# Mutating a nanobody against the Getseptimavirus capsid decoration protein

Target, the capsid decoration protein from Getseptimavirus: MAIATTVYEDAHLIDLADYLASKGNRIALFYGDTRVGTVYADTTWGTSAAVTEGGVRLGRKPGSTVTINVGASVVPNGTVIDRYGVYNGTTLLRKVGLNIAAVVNDGSIAFSVDVTPVIKVGPKA

Starting nanobody, numbered sequentially along the chain: QVQLVETGGGLVQAGGSLRLSCAASGNIYRIIVMGWYRQAPGKQRELVAAIFDDGETDYADSVQGRFTISRDNAKNAVYLQMNSLTPEDTAVYFCNAGVRTGPGRYSSDNYWGQGTQVTVSS

Predicted complex (target, then binder):
């Protein structure tokens, strides 16, 4: 028997997504809990909406795609960049999984990673 | 596929200059980064200089201030101006390009040139 879940109204979900966006827009790369150097790019947050994902109503706010340039030898060979971090200045706010990890086969070569960040907020089932 | 052609290597006396060129051709959707890497006999290949499509650069400490990388995005070409050369700069210089070969790629595939010899005599 399932317990009744928390339901947020759409306007409340939108306000929550807007609040999270207001706190920072700086995007950095991570492999596990290790930040990739000091590189970053600043996203522009777009329009919030309430959406249904997996049967759950969420607030969603996408950010503009950013390209983060990474110098040679900043990460080891075989590094799997699997998440991005959102910062306010030097303060890390959250780490978010990438939909597609960036595998760095040869870390001695300079490269870039494109990130399209997204805020998703709401109850979990 | 993608081909890189290097030109401009050769023999030069210490204190001299050389300019390397590299042009990319083939199945190219977008070139994200181009650069030069060098390998001396018995040593591992190392970065010399790289330039991203937004103009940002990455230089090895050993060449900072002496070498200048530049890029012509319309020609898919990268250039390396090497000034104040020393015998320690002697190596095979390889061009590398990080290339997206189609839409929907989030990471680049890397392509290498055949290498061009730079020899700096004392």
């Amino acid at each position: 028997m399932a317990i009744a879940t928390t339901v947020y109204e759409d306007a409340h979900l939108i306000d929550l997504a807007d609040y999270l966006a207001s706190k920072g827009n700086r995007i950095a790369l991570f492999y596990g809990d290790t930040r990739v150097g000091t590189v970053y790019a600043d996203t522009t947050w777009g329009t919030s909406a309430a959406v249904t994902e997996g049967g759950v109503r969420l607030g969603r706010k996408p950010g503009s795609t950013v390209t983060i340039n990474v110098g040679a030898s900043v990460v080891p060979n075989g590094t799997v960049i699997d998440r991005y971090g959102v910062y306010n200045g030097t303060t890390l706010l959250r780490k978010v999984g990438l939909n597609i990890a960036a595998v760095v086969n040869d870390g001695s070569i300079a490269f870039s990673v494109d990130v399209t960040p997204v805020i998703k907020v709401g109850p979990k089932a | 596929q993608v081909q890189l052609v290097e030109t401009g290597g050769g023999l030069v006396q210490a204190g001299g200059s050389l300019r390397l060129s590299c042009a990319a051709s083939g199945n190219i959707y977008r070139i994200i980064v181009m650069g030069w890497y060098r390998q001396a006999p018995g040593k591992q290949r190392e970065l010399v200089a790289a330039i991203f499509d937004d103009g940002e650069t990455d230089y090895a400490d050993s060449v900072q201030g002496r070498f200048t990388i530049s890029r012509d995005n319309a020609k898919n070409a990268v250039y390396l101006q090497m000034n104040s050369l020393t015998p320690e700069d002697t190596a095979v210089y390889f061009c590398n390009a990080g290339v997206r070969t189609g839409p929907g790629r989030y990471s680049s595939d890397n392509y290498w040139g055949q290498g061009t010899q730079v020899t700096v005599s004392s």

All structures and binding outcomes here are computed predictions, and none has been measured in an assay.

## Trial 1: I32Q, D58W and N110Q

Combining I32Q in CDR1, D58W in CDR2 and N110Q in CDR3 gives a large predicted loss against the starting design. Originally, binder D58 hydrogen-bonds to the backbone of target A72, while I32 and N110 graze target S112 and I109, respectively. The variant cannot be placed reliably on the target. Swapping a small hydrogen-bond acceptor for a bulky indole is a plausible cause, but any of the mutations could contribute.

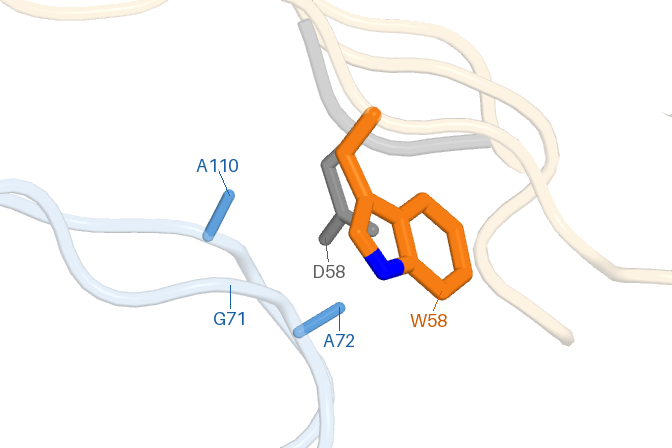
D58W overlaid on the earlier pose near target G71, A72 and A110, with the old side chain gray, the new one orange and the target blue. Only one of the repeated predictions is pictured each time, with dashes for its possible hydrogen bonds; the text goes by what most predictions agree on, which may be fewer bonds.

## Trial 2: R105D

Reversing a CDR3 charge with R105D leaves the prediction about level, so the starting design remains the running best. Binder R105 has no lasting partner, and the aspartate only brushes target D114. Little seems to be lost or gained in this version of the loop.

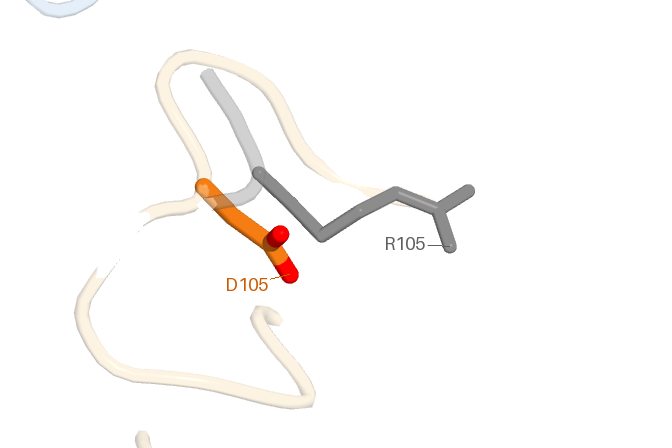
R105D, with no target residue near enough to draw.

## Trial 3: S107G

S107G, also in CDR3, makes no appreciable difference to predicted binding and is not kept. Neither serine nor glycine engages the target steadily, and the extra backbone freedom of glycine brings no evident benefit.

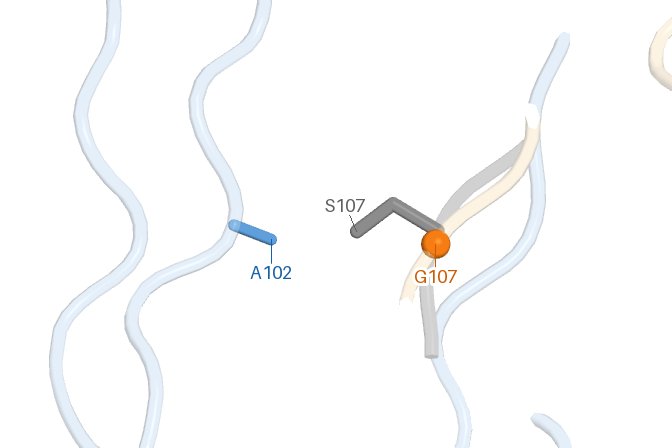
S107G beside target A102.

## Trial 4: D58N, R100M and N110L

With D58N in CDR2 and R100M and N110L in CDR3, the nanobody comes out far behind in the prediction. It sits differently on the target, with binder L110 against target N99 and I100. Gone are the bond from binder D58 to the target A72 backbone and the salt bridge from binder R100 to target D114. The leucine contact apparently cannot make up for these polar anchors, though the individual effects are not separated.

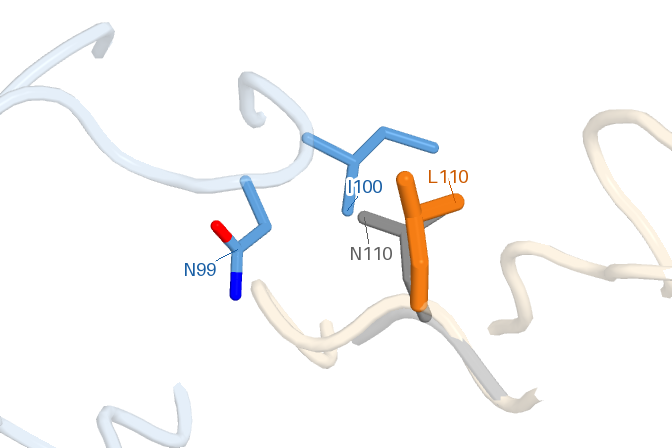
N110L near target N99 and I100, with the old binder overlaid on the new pose.

## Trial 5: F52G, N96I and R100S

F52G in CDR2, together with N96I and R100S in CDR3, is expected to reduce affinity sharply. In the running best, the ring of binder F52 lies against target N69, A110 and F111, and binder N96 just reaches target I109. The variant has no dependable binding orientation. Removing both the ring and the arginine that pairs with target D114 probably strips away too much support.

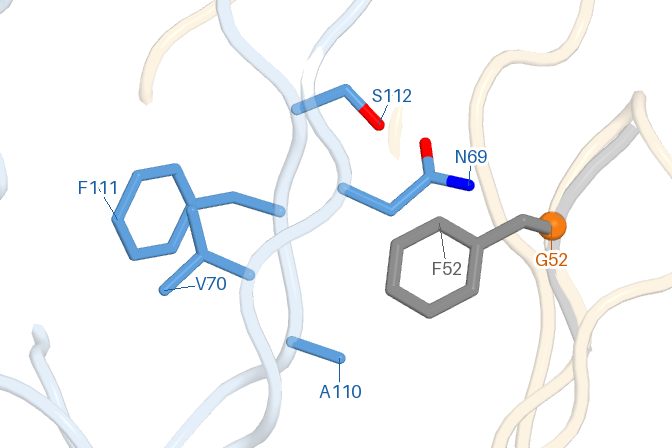
F52G overlaid on the earlier pose, among target N69, V70, A110, F111 and S112.

## Trial 6: F52L

The single CDR2 mutation F52L makes a far poorer predicted binder. Its placement on the target becomes uncertain, and here the effect belongs to one position. Leucine is still hydrophobic, but it is smaller and branched, which suggests that the surface at target N69, A110 and F111 needs a broad, flat ring.

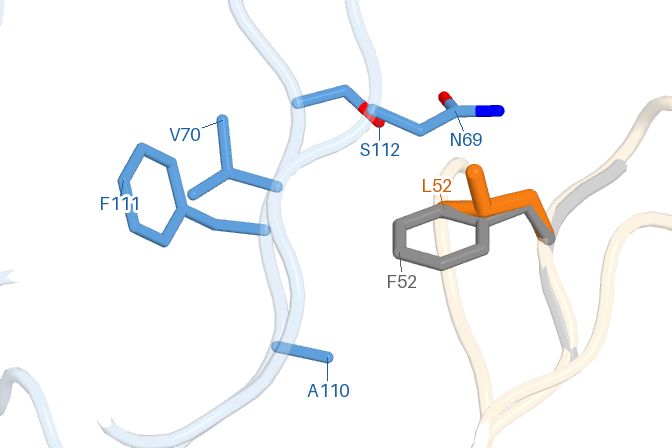
F52L overlaid on the earlier pose, beside target N69, A110 and F111.

## Trial 7: R30F, I32V and F52Y

When R30F and I32V in CDR1 accompany F52Y in CDR2, the modelled interface deteriorates severely. Binder R30 and I32 previously make only glancing contact with target T67 and S112, and no trustworthy arrangement emerges for the variant. Tyrosine keeps the ring but adds a hydroxyl that may be hard to accommodate. The CDR1 mutations could equally be responsible.

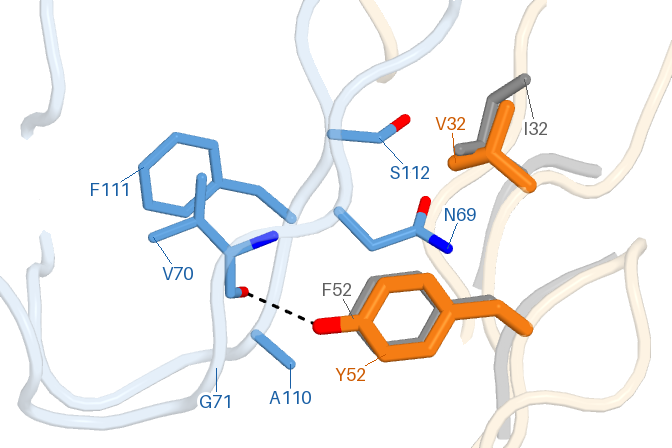
F52Y and I32V, with target N69 to G71 and A110 to S112.

## Trial 8: I32N

I32N in CDR1 comes out ahead in the prediction and becomes the running best. Where isoleucine only skims target S112, asparagine rests against it, and a polar amide is a reasonable neighbour for a serine hydroxyl. Nearby, binder R30 gains a hydrogen bond to target T67 and a salt bridge to target D114. Part of the benefit may therefore be indirect, with N32 letting the loop present that arginine more favorably.

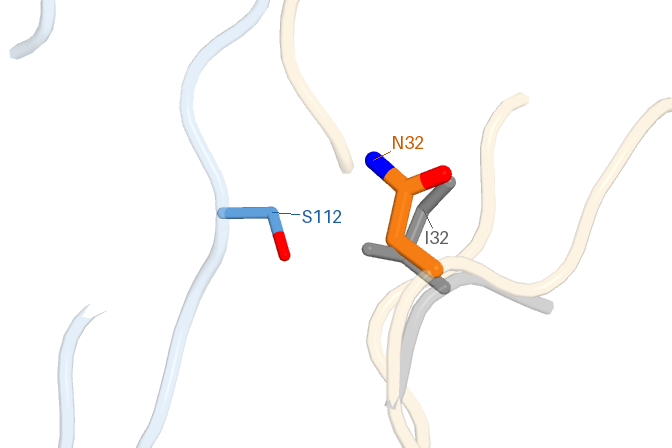
I32N next to target S112.

## Trial 9: Y106G and S107G

Adding Y106G and S107G to CDR3 of the I32N design leaves expected affinity essentially unchanged, and neither is carried forward. Binder Y106 gives up its contact with target I100, G106 lightly meets target D114, and position 107 stays unengaged. The tyrosine ring thus appears dispensable, or else the more flexible loop offsets its loss.

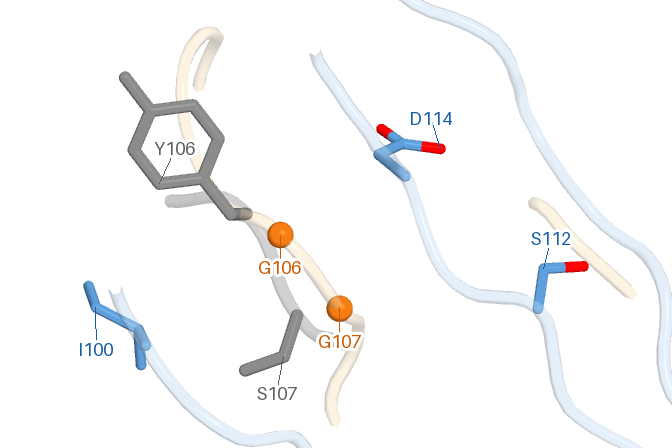
Y106G and S107G, with target I100, S112 and D114.

## Trial 10: R105D

R105D, now on the I32N background, produces a large predicted loss. Binder R105 has no persistent target contact to lose, yet the variant finds no reliable placement, so the contacts do not explain the result. The same mutation is neutral in trial 2, a reminder that an outcome may not transfer between closely related designs.

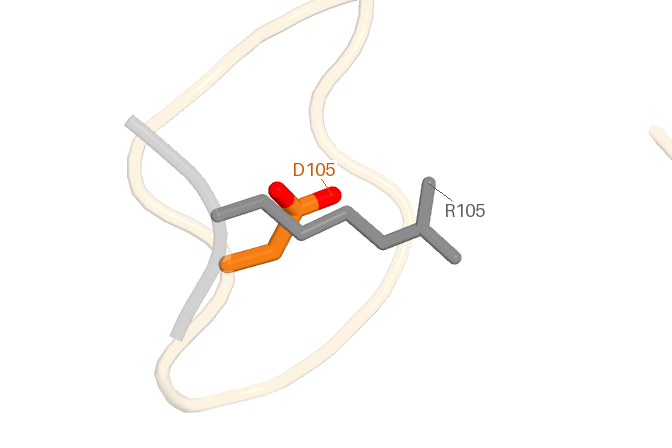
R105D overlaid on the earlier pose, with no target residue within drawing range.

## Trial 11: F52W, D54S and D58F

Reworking CDR2 with F52W, D54S and D58F yields a poorer predicted binder. Binder W52 covers target N69, G71 and A110 and hydrogen-bonds to the target F111 backbone, while S54 preserves the bond that D54 makes to target N69. Binder F58, however, loses the bond to the target A72 backbone and finds no replacement. That is the clearest suspect, although the combination cannot establish whether W52 or S54 is harmless.

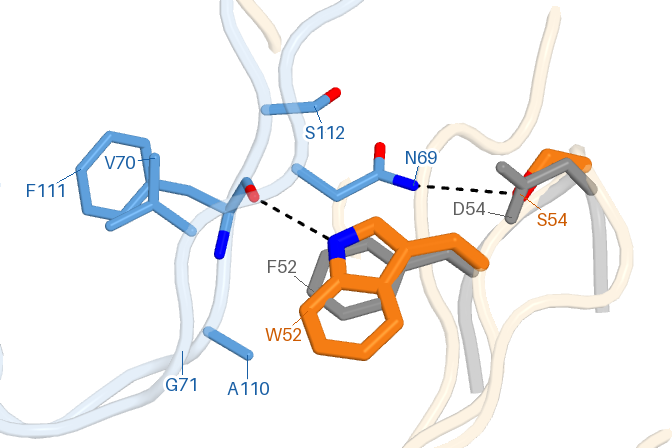
F52W and D54S, with target N69 to G71 and A110 to S112.

## Trial 12: R105D and Y106G

With R105D and Y106G together in CDR3, the modelled interface improves, and both join I32N in the running best. Unlike the unpartnered arginine, binder D105 lies against target V115 and T116 and hydrogen-bonds to target N99 and T116, including the T116 backbone. Binder G106 exchanges the tyrosine's contact with target I100 for a main-chain hydrogen bond with the backbone of target D114. Binder S108 also gains bonding to the backbone of target S112.

R105D alone is neutral or damaging, and Y106G brings no gain alongside S107G. The two therefore seem to cooperate: glycine may let the loop approach the target strand closely enough for the short aspartate to reach its partners.

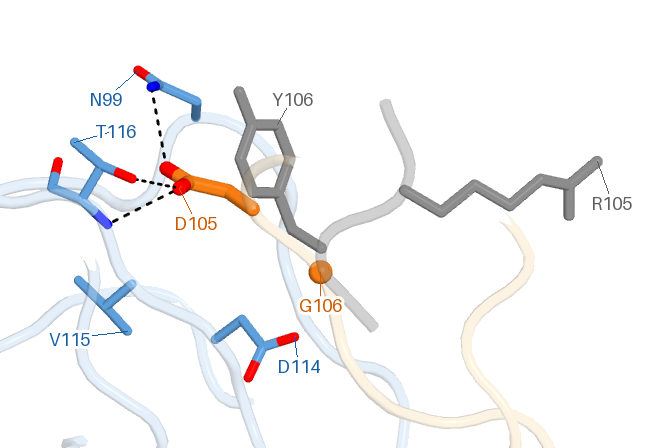
R105D and Y106G near target N99, D114, V115 and T116, with the old binder overlaid on the new pose.

## Trial 13: D58E, S107G and N110I

D58E in CDR2, with S107G and N110I in CDR3, is expected to enhance affinity, and all three enter the running best. The longer E58 retains the bond to the target A72 backbone and also leans on target G71. Binder I110 contacts target I109 as N110 does, but offers a better hydrophobic match. Binder G107 trades the serine's packing against target A102 for faint contacts with target A102, S112 and V113, and binder S108 loses its bonding to target S112. Better packing may outweigh those losses, but no single mutation can take the credit.

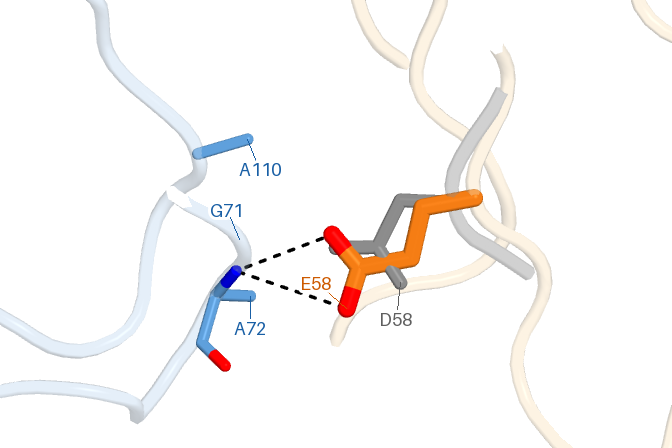
D58E beside target G71, A72 and A110.

## Trial 14: E58L

E58L in CDR2 falls far behind the running best in the prediction. The glutamate's contacts with target G71 and A72 disappear, leucine makes no stable substitute, and the nanobody shifts. A leucine side chain cannot accept a hydrogen bond, so this isolated change supports the idea that a carboxylate here anchors CDR2. It also fits the losses in combinations carrying W58, N58 or F58.

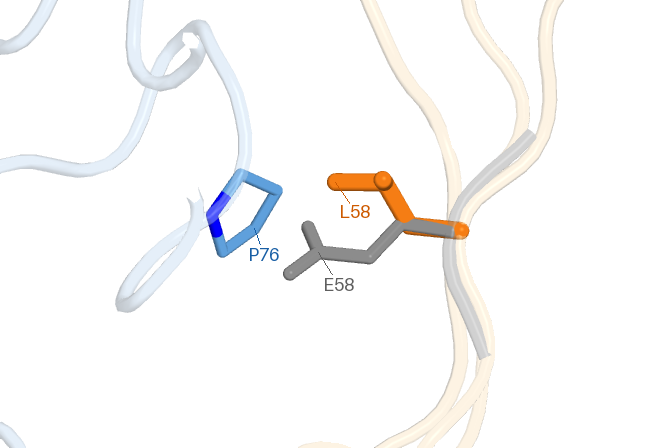
E58L near target P76, with the old binder overlaid on the new pose.

## Trial 15: D105E and G106A

The CDR3 pair D105E and G106A brings a predicted loss. Binder E105 still touches target V115, but leaves target T116 to contact L98 and hydrogen-bond with N99 on the target. Binder A106 keeps the main-chain bond to target D114. Since charge and that bond are preserved, the longer acid may simply fit T116 less well, though a cost from the alanine methyl is also possible.

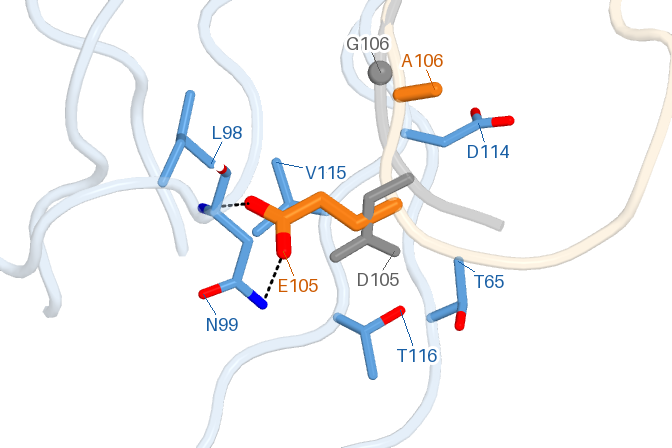
D105E and G106A, with target L98, N99 and D114 to T116.

## Trial 16: F52S, N96I and G106D

Introducing F52S in CDR2 with N96I and G106D in CDR3 is expected to reduce affinity greatly. The nanobody adopts another orientation, in which S52 loses the ring's contacts with target N69 and A110 and I96 has no steady partner. Binder D106 leaves target D114, instead forming a salt bridge with target R94, touching target V96 and I119, and bonding to the target K120 backbone. These attractive-looking contacts apparently do not compensate for disrupting the original interface.

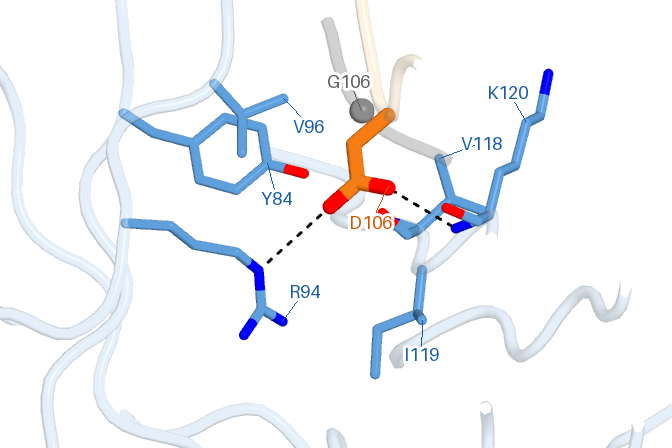
G106D near target R94, V96, I119 and K120, with the old binder overlaid on the new pose.

## Trial 17: D105Y and G106Y

Placing tyrosines in CDR3 through D105Y and G106Y makes a much poorer predicted binder. The running best uses these positions to hold target D114 to T116, whereas the variant has no credible bound arrangement. Adjacent bulky rings probably prevent the close approach that aspartate and glycine allow.

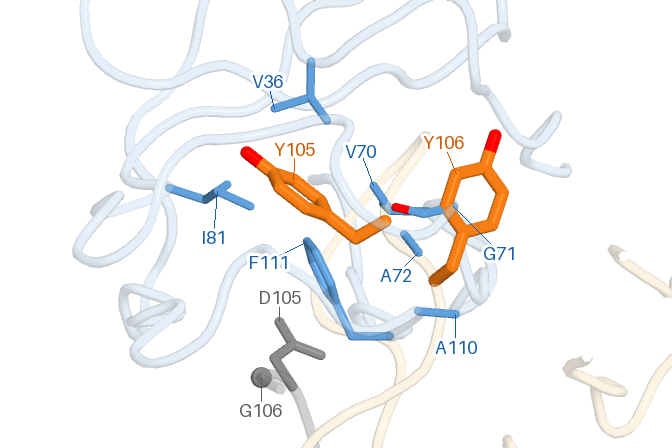
D105Y and G106Y overlaid on the earlier pose, with target residues including V70, G71, A72, A110 and F111.

## The final design and what the target favors

The overall best comes from trial 13 and carries I32N, D58E, R105D, Y106G, S107G and N110I. It is a far better predicted binder than the starting nanobody, and its interface is modelled with confidence.

Final sequence: QVQLVETGGGLVQAGGSLRLSCAASGNIYRINVMGWYRQAPGKQRELVAAIFDDGETEYADSVQGRFTISRDNAKNAVYLQMNSLTPEDTAVYFCNAGVRTGPGDGGSDIYWGQGTQVTVSS

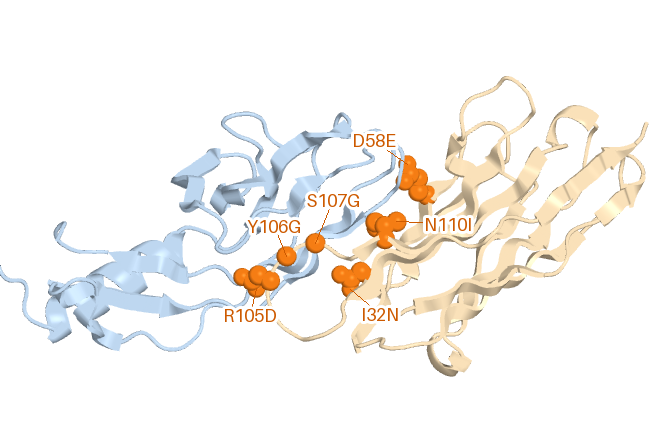
The whole final complex, with the target pale blue, the binder pale orange and side chains that differ from the start as orange spheres.

In CDR2, the predictions favor phenylalanine at 52 against target N69 and A110, and an acid at 58 bonding to the target A72 backbone. Both preferences are backed by single mutations. Binder D54 and E56 add hydrogen bonds to target N69.

Around target D114, they favor arginines at binder 30 and 100 for salt bridges, with asparagine at 32 against target S112. Aspartate at 105 and glycine at 106 work best as a pair, with the acid bonding to target T116 and the glycine to the target D114 backbone.

Hydrophobic and aromatic side chains complete the modelled interface. Binder Y37, I110 and W112 gather around target I109, binder V33 meets target A110, and binder L47 meets target A72. Y37 also bonds to the target A110 backbone. Of these positions, only 110 is varied, and never alone.

The predictions argue against losing the ring at binder 52, putting a hydrophobic residue at 58, enlarging the 105 and 106 pair, or introducing D105 without its neighbouring glycine.